# Designing a minibinder against a GNAT family N-acetyltransferase

The target is a GNAT family N-acetyltransferase from Pseudomonadota, or possibly one domain of it. Its binding site combines exposed strands, arginine-bearing loops and hydrophobic patches against helices.

Target sequence: MASEGLSARTYVICATDSPRRVVGYYAIATAMEQRVALPSAKLRRGMPERVPFLLLARLAVARSFQGRGLGAHLLSDALRRCLSASEIAGTRGVIAHAIDQSAVQFYQRHGFILSPLGERIMLMPVEAVRALFPD

Starting binder, 90 residues: MKFEIVPARTDEKVEAAKIQVLVDPENPGEPDVKFFVIDKDDKIYPYSGEATIDEDGNITFSDEFLEKLKSLGINPENVEINIIDAAIEF

Co-folded model of the target and the binder:
Amino acid sequence: MASEGLSARTYVICATDSPRRVVGYYAIATAMEQRVALPSAKLRRGMPERVPFLLLARLAVARSFQGRGLGAHLLSDALRRCLSASEIAGTRGVIAHAIDQSAVQFYQRHGFILSPLGERIMLMPVEAVRALFPD
Amino acid sequence: MKFEIVPARTDEKVEAAKIQVLVDPENPGEPDVKFFVIDKDDKIYPYSGEATIDEDGNITFSDEFLEKLKSLGINPENVEINIIDAAIEF
Repeated sequence: MASEGLSARTYVICATDSPRRVVGYYAIATAMEQRVALPSAKLRRGMPERVPFLLLARLAVARSFQGRGLGAHLLSDALRRCLSASEIAGTRGVIAHAIDQSAVQFYQRHGFILSPLGERIMLMPVEAVRALFPD
Repeated sequence: MKFEIVPARTDEKVEAAKIQVLVDPENPGEPDVKFFVIDKDDKIYPYSGEATIDEDGNITFSDEFLEKLKSLGINPENVEINIIDAAIEF
């Protein structure tokens, strides 16, 4: 049986009061998708038929901690890590599967666009991720 | 109140002190449960597996998942399990 760490990496956000409580998390994995995942010819140019991405597999916040910007905090942290990973291994961007339409709007507000791969499949090209963290 | 993001640890033998479960009590039929084992040093370990949740909030793990937990040194019957809150996915 494969170790949990071989398929995804999990990061947790904790309230730091006593006792410590996990109040949200995200997970990052790798993915290979067809080139048509990219919605425009400009984004597809130069790409192989199978294109490497990082997958934001989950992003979740406890109900009682909604409305405090924790989802955005988790997403920002995830995108920074994805950018660092992409600078090492090279990926085309980040994919997320939004759970519903409200989640689609959340991802769009943070720079994701819809992918042709399916309803509510969200994509953020690596160029856009890099632009969030200018250094 | 302050918040901190930390990496969860990868699989290894764990001296579990408590288990926190992020579950939606309004969806008791969900087969996969996300939970976090916390050791005596406050290190956090994420797990998912097949489980059922009854009307009283009691969690029953599948036999396969129980064997995985035990192989990691986690014995749920010896550890306090707390249901924290529903996790709202994005």

All structures here are computed, and each effect on binding is a model's estimate rather than a measurement. Every mutant is compared with the working design, the best one so far, which is initially the starting binder.

## The paired strands and the binder's tail

When Val6Ile, Lys34Met and Ile83Leu are introduced, predicted binding is essentially unchanged. The binder's Ile6 keeps its backbone hydrogen bond to target Val12 and adds packing there, Met34 reaches target Arg58, and Leu83 makes no lasting contact. The added contacts bring no net gain, and the working design stays.

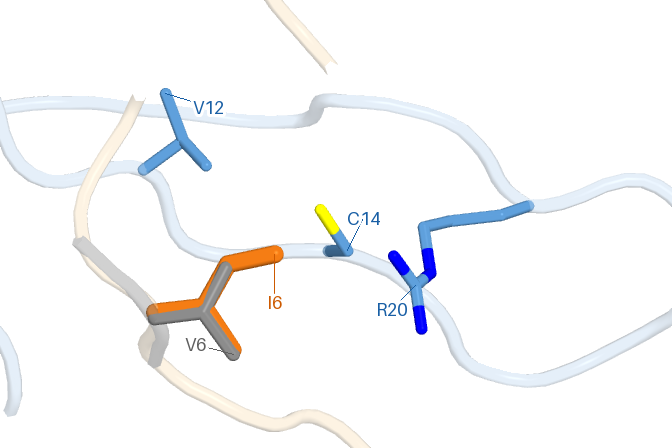
Val6Ile beside target Val12, Cys14 and Arg20, with the old side chain gray, the new one orange and target residues blue. These views use one predicted model apiece and draw its polar contacts as dashes; a bond that most other predictions lack is treated as absent in the text.

Together, Pro7Glu, Ala87Ser, Ile88Lys and Glu89Phe weaken predicted binding. The binder's Glu7 gains a salt bridge to target Arg9, but Lys88 loses the backbone bond to target Val61, and Phe89 trades a salt bridge with target Arg58 for glancing contacts. A loosened tail is the likely cost.

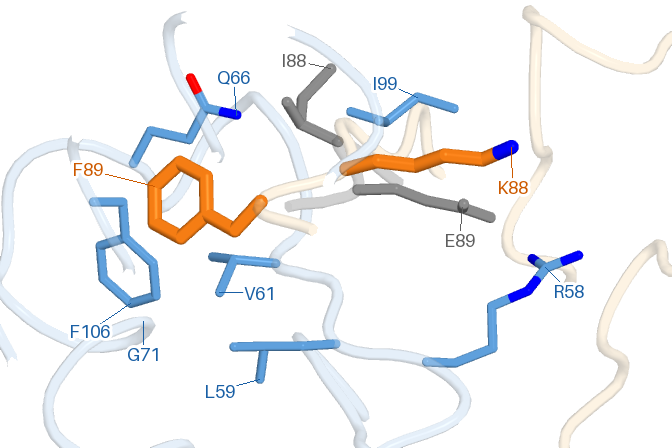
Ile88Lys and Glu89Phe near target Arg58, Leu59, Val61 and Gln66.

Should the binder carry Lys34Val, Phe36Val and Glu89Trp, its affinity is expected to fall. Binder Phe36 spans target Val12, Val22 and Tyr25, whereas valine reaches only Val22. Trp89 finds packing on target Leu59, Val61 and Gly71, apparently too little to offset the losses.

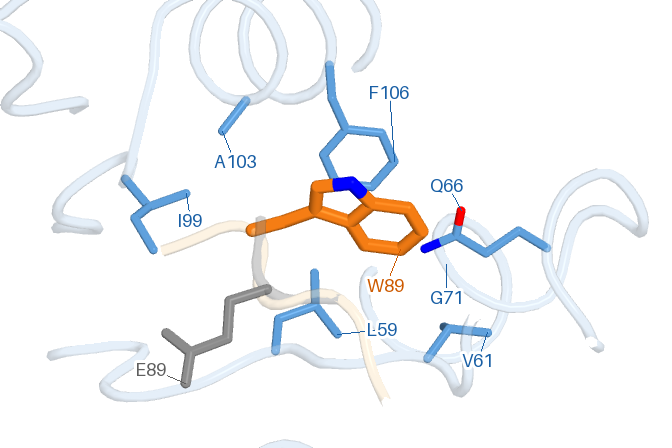
Glu89Trp among target Leu59, Val61, Gly71 and Phe106.

When Asp42Ser is introduced alone, modelled binding is weakened. Serine keeps the backbone hydrogen bond to target Arg20 but no longer packs against it, and binder Gln20 also loses its bond to that residue. Aspartate's size and negative charge probably suit the arginine better.

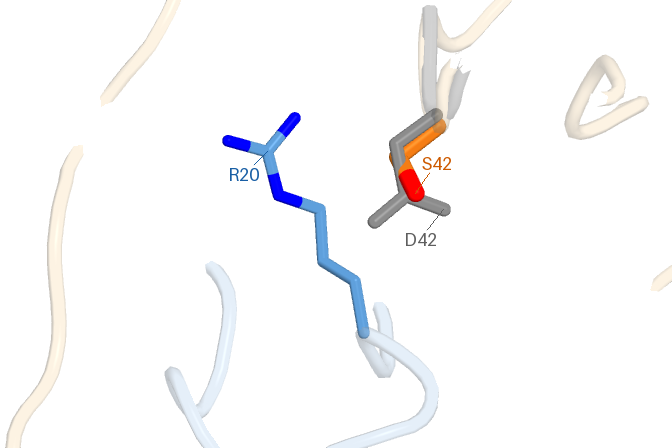
Asp42Ser beside target Arg20.

## Aromatic side chains and hydrophobic patches

The combination of Phe3Leu, Asp11His and Tyr47His weakens predicted binding. Binder Phe3, in the first strand, lies against target Ile13, Ala15, Val23, Phe65 and Leu70; leucine misses Val23 and Phe65. The other two positions hardly meet the target, so an underfilled patch is the likeliest explanation.

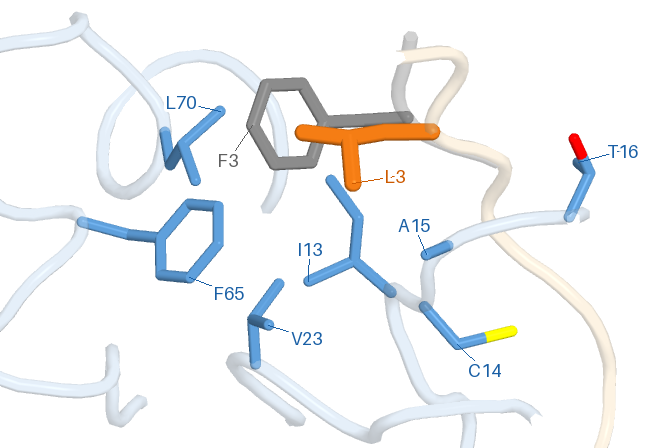
Phe3Leu with target Ile13, Ala15, Val23, Phe65 and Leu70.

Should the binder carry Phe90Tyr, its affinity is expected to hold steady. The terminal ring still packs on target Leu59, Val61, Phe106 and Tyr107, giving up Ala60 and Gly71 while adding a hydrogen bond to Gln66. The exchange appears even, and phenylalanine stays.

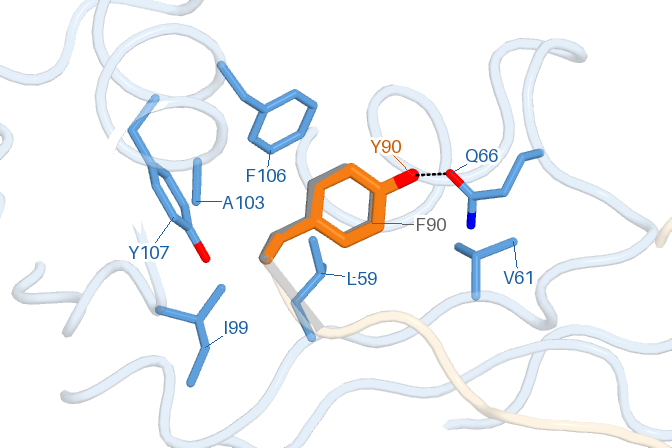
Phe90Tyr among target Leu59, Gln66, Phe106 and Tyr107.

When Phe36Ser is introduced, predicted binding is greatly weakened. The model cannot place this mutant reliably, so its contacts are unknown. A small polar group presumably cannot replace the ring covering target Val12, Val22 and Tyr25, which agrees with the Phe36Val mutant.

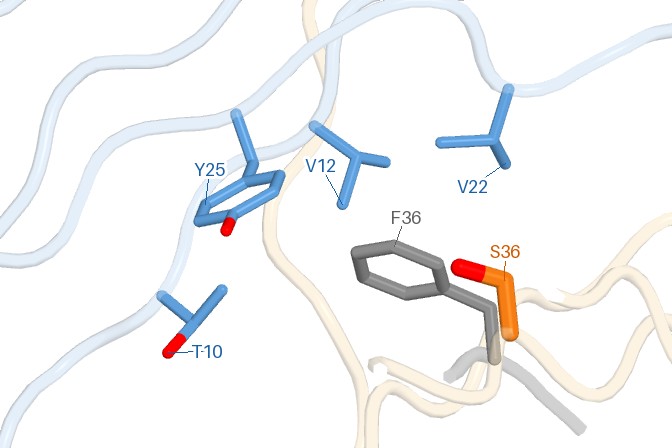
Phe36Ser with target Thr10, Val12, Val22 and Tyr25.

Phe3Val, Leu22Tyr, Tyr47Ala and Asp85Met together sharply weaken predicted binding. Again no trustworthy bound structure emerges. Shrinking binder Phe3 and removing Asp85's polar side chain from beside target Ser64 are both plausible causes, but they cannot be separated.

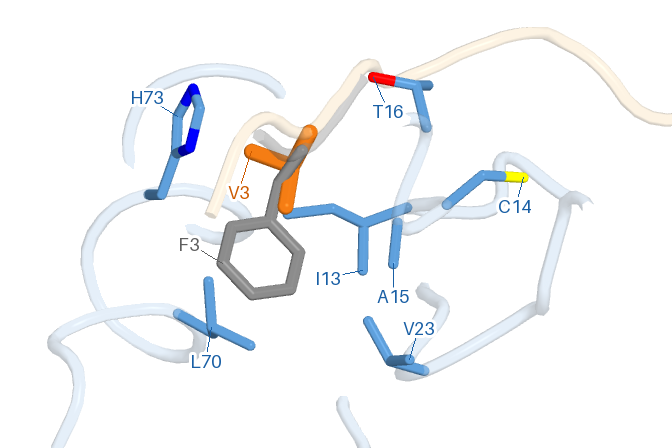
Phe3Val near target Ile13, Ala15, Val23 and Leu70.

## Around target Arg63 and Arg20

Should the binder carry Asp85Arg, its affinity is expected to fall. Binder Asp85, in the last strand, packs along target Ala62, Arg63 and Ser64 and hydrogen-bonds to Ser64. Arginine makes only a backbone bond to Arg63, and placing like charges together probably adds to the cost.

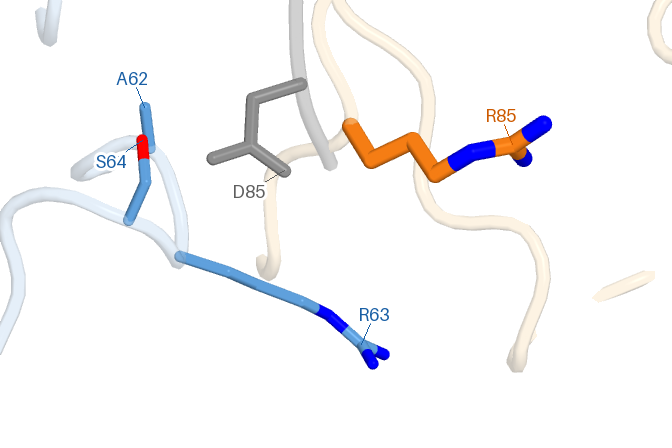
Asp85Arg beside target Ala62, Arg63 and Ser64.

When Gln20His is introduced, modelled binding is weakened. The glutamine, in the binder's second strand, hydrogen-bonds to the backbone of target Arg20 and Val22, while histidine merely rests on Arg21. A flexible amide seems to reach those backbone groups better than a ring does.

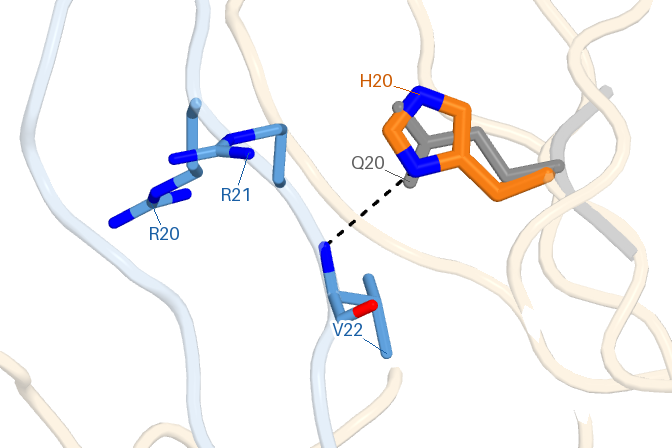
Gln20His with target Arg20, Arg21 and Val22.

The set Val6Phe, Lys34Ile and Ala86Ser has essentially no effect on predicted binding. Binder Phe6 adds packing on target Val12, Cys14 and Arg20, and Ser86 adds a hydrogen bond to target Arg63. However, binder Asp24 and Asp85 lose contacts with Arg63, perhaps cancelling the gains. The working design is still the starting binder.

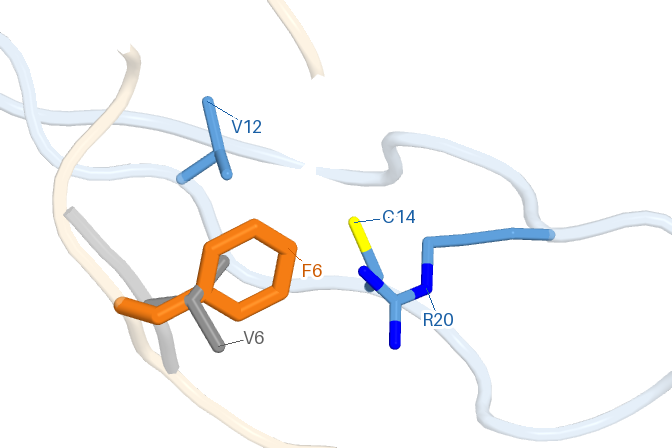
Val6Phe beside target Val12, Cys14 and Arg20.

## The binder's sheet and the target's Leu59 pocket

Should the binder carry Lys18Arg, Leu22Phe, Pro25Val and Glu89Phe, its affinity is expected to rise. In the second strand, Arg18 packs on target Pro19 and bonds to the Arg20 backbone, while Phe22 extends from target Tyr25 onto Val22 and Val23. Binder Val25 only brushes target Arg63.

Binder Phe89 now enters the pocket of target Leu59, Ala103, Phe106 and Tyr107, with backbone bonds to Leu59 and Ile99, and Phe90 shifts toward target Ala57, Arg58 and His97. Phe89 did not settle here when accompanied by Lys88, so context seems to matter. No substitution can take sole credit, and all four enter the working design.

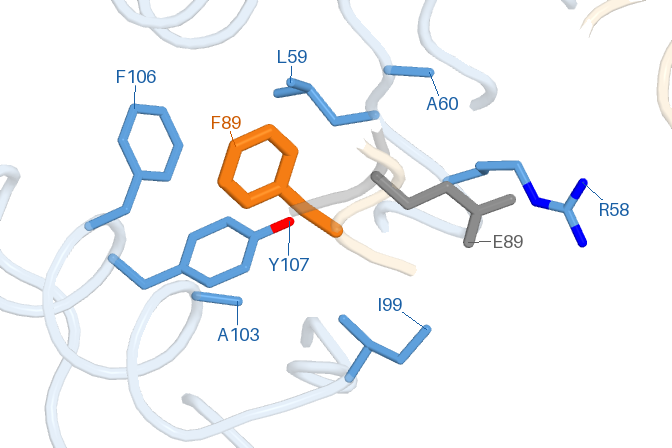
Glu89Phe among target Leu59, Ala103, Phe106 and Tyr107.

When Glu4Asp, Ala8Phe and Thr10Ile are introduced into this new working design, predicted binding is weakened. Binder Asp4 keeps its backbone bond to target Cys14 but loses the salt bridge to Arg20, probably because it is shorter. Phe8 adds packing on target Arg9, while binder Ile10 loses touch with target Gly5.

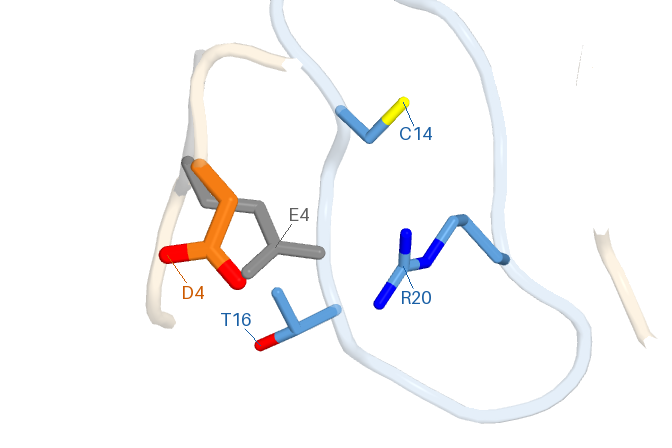
Glu4Asp with target Cys14, Thr16 and Arg20.

Glu4Ala, Asp42Thr and Ile84Leu together greatly weaken predicted binding. Ala4 loses both the salt bridge to target Arg20 and the packing on Thr16, Thr42 stops packing on Arg20, and Leu84 leaves target Ala62. Removing both acids beside Arg20 is a likely cause, consistent with the earlier substitutions at these positions.

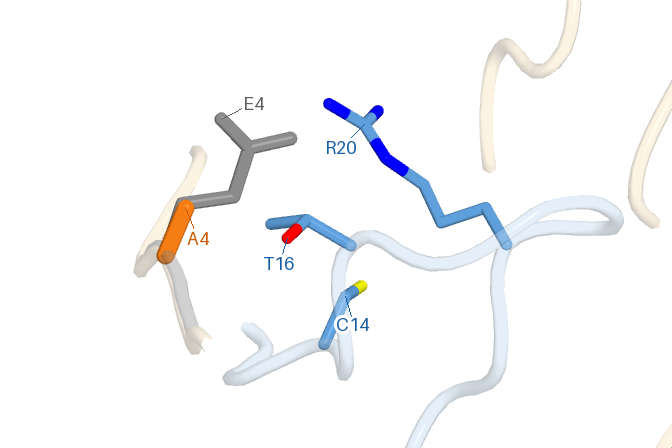
Glu4Ala with target Cys14, Thr16 and Arg20.

Should the binder carry Lys34Met alone, its affinity is expected to rise. This third-strand position gives up a salt bridge to target Glu4 and a hydrogen bond to target Thr10, but keeps Tyr25 and adds packing on Arg58. Binder Asp32 also pairs with that arginine.

A long, uncharged side chain may suit Arg58 better than lysine. The earlier mutant containing Met34 showed no gain, so the benefit seems to depend on the other residues present. Met34 joins the working design.

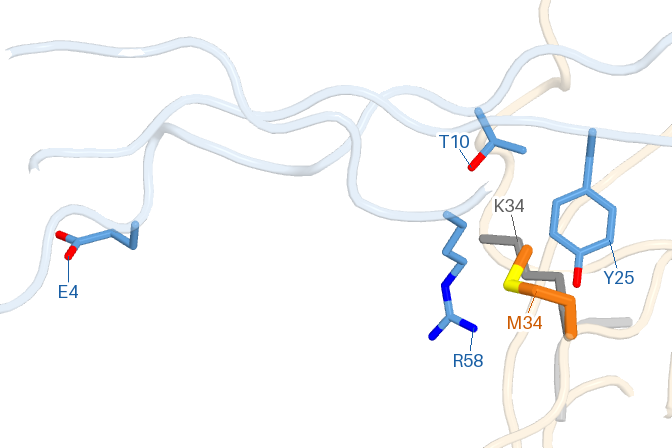
Lys34Met with target Glu4, Thr10, Tyr25 and Arg58.

## The tail and its surroundings

When Met1Thr, Ala86Phe, Ile88Leu and Phe89Glu are introduced, modelled binding is weakened. Binder Glu89 leaves the hydrophobic pocket for target Gln66, Phe86 loses the backbone bond to target Arg63, and Thr1 only grazes target Ala15. New packing by binder Leu88 and Phe90 apparently fails to compensate.

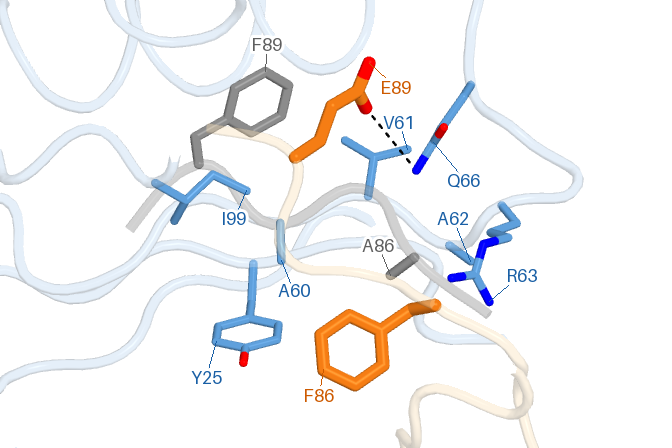
Phe89Glu and Ala86Phe near target Ala60, Arg63, Gln66 and Ile99.

Val6Ala, Arg18Tyr, Met34Ile and Phe89Glu together sharply weaken predicted binding. Binder Glu89 keeps a backbone bond to target Leu59 but none of the ring's packing. Tyr18 loses target Pro19, Ile34 loses target Arg58, and the salt bridge from binder Glu4 to target Arg20 disappears. The damage is probably shared among several sites.

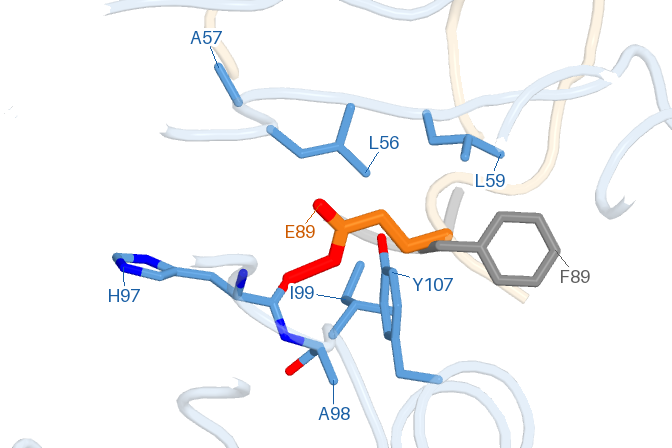
Phe89Glu near target Leu59, Ile99 and Tyr107.

Should the binder carry Pro7Glu, Ser48Glu and Phe90Asp, its affinity is expected to rise. Binder Glu7 forms a salt bridge with target Arg9 while still packing on Tyr11, and Glu48 pairs with target Arg58 in place of binder Asp32. Asp90 packs only on target Ala57, but with Phe89 in the pocket a second ring seems dispensable. Charge complementarity plausibly explains the gain, though Glu7 also appeared in a weaker mutant. All three substitutions are kept.

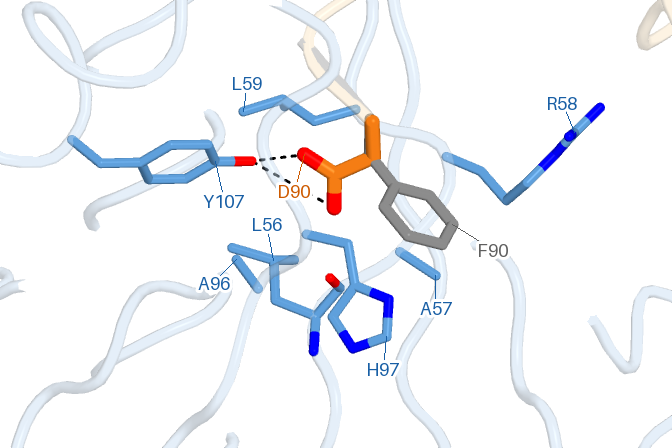
Phe90Asp near target Ala57, Arg58 and His97.

## What the target wants from a binder

The best design overall carries Pro7Glu, Lys18Arg, Leu22Phe, Pro25Val, Lys34Met, Ser48Glu, Glu89Phe and Phe90Asp. It is predicted to bind far better than the starting binder, with a confidently modelled interface.

Its sequence: MKFEIVEARTDEKVEAARIQVFVDVENPGEPDVMFFVIDKDDKIYPYEGEATIDEDGNITFSDEFLEKLKSLGINPENVEINIIDAAIFD

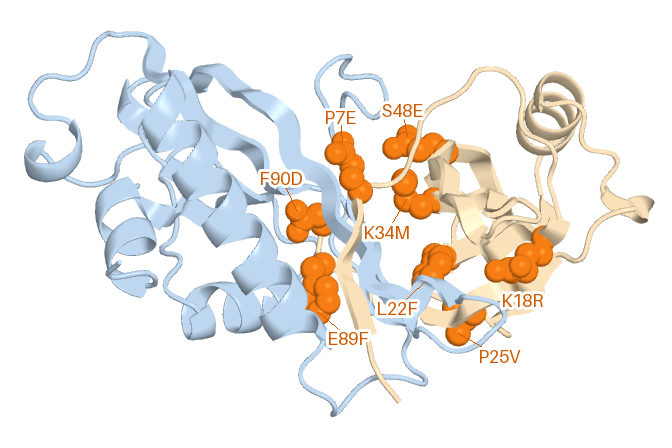
The whole final complex, with the target pale blue, the binder pale orange and side chains that differ from the start as orange spheres.

The predictions favor a first strand paired with the target's backbone from Thr10 to Thr16, supported by large hydrophobic side chains. Binder Phe3 fills the patch around target Ile13 and Leu70, Phe22 and Phe36 cover target Val22 and Tyr25, and Met34 spans target Tyr25 and Arg58. The tail should place an aromatic ring, here Phe89, against target Leu59, Phe106 and Tyr107.

They also favor acids facing the target's arginines: binder Glu4 and Asp42 at Arg20, Glu7 at Arg9, Glu48 at Arg58, and Asp24, Glu26 and Asp85 at Arg63. Binder Arg18 and Gln20 supply hydrogen bonds to the target's backbone, and the evidence is firmest for Gln20, Phe36, Asp42 and Asp85, each tested alone.

The predictions argue against shrinking binder Phe3 or Phe36, shortening or neutralizing the acids beside target Arg20, replacing Gln20 with histidine, putting a positive charge at position 85, or exchanging the ring that fills the Leu59 pocket for an acid.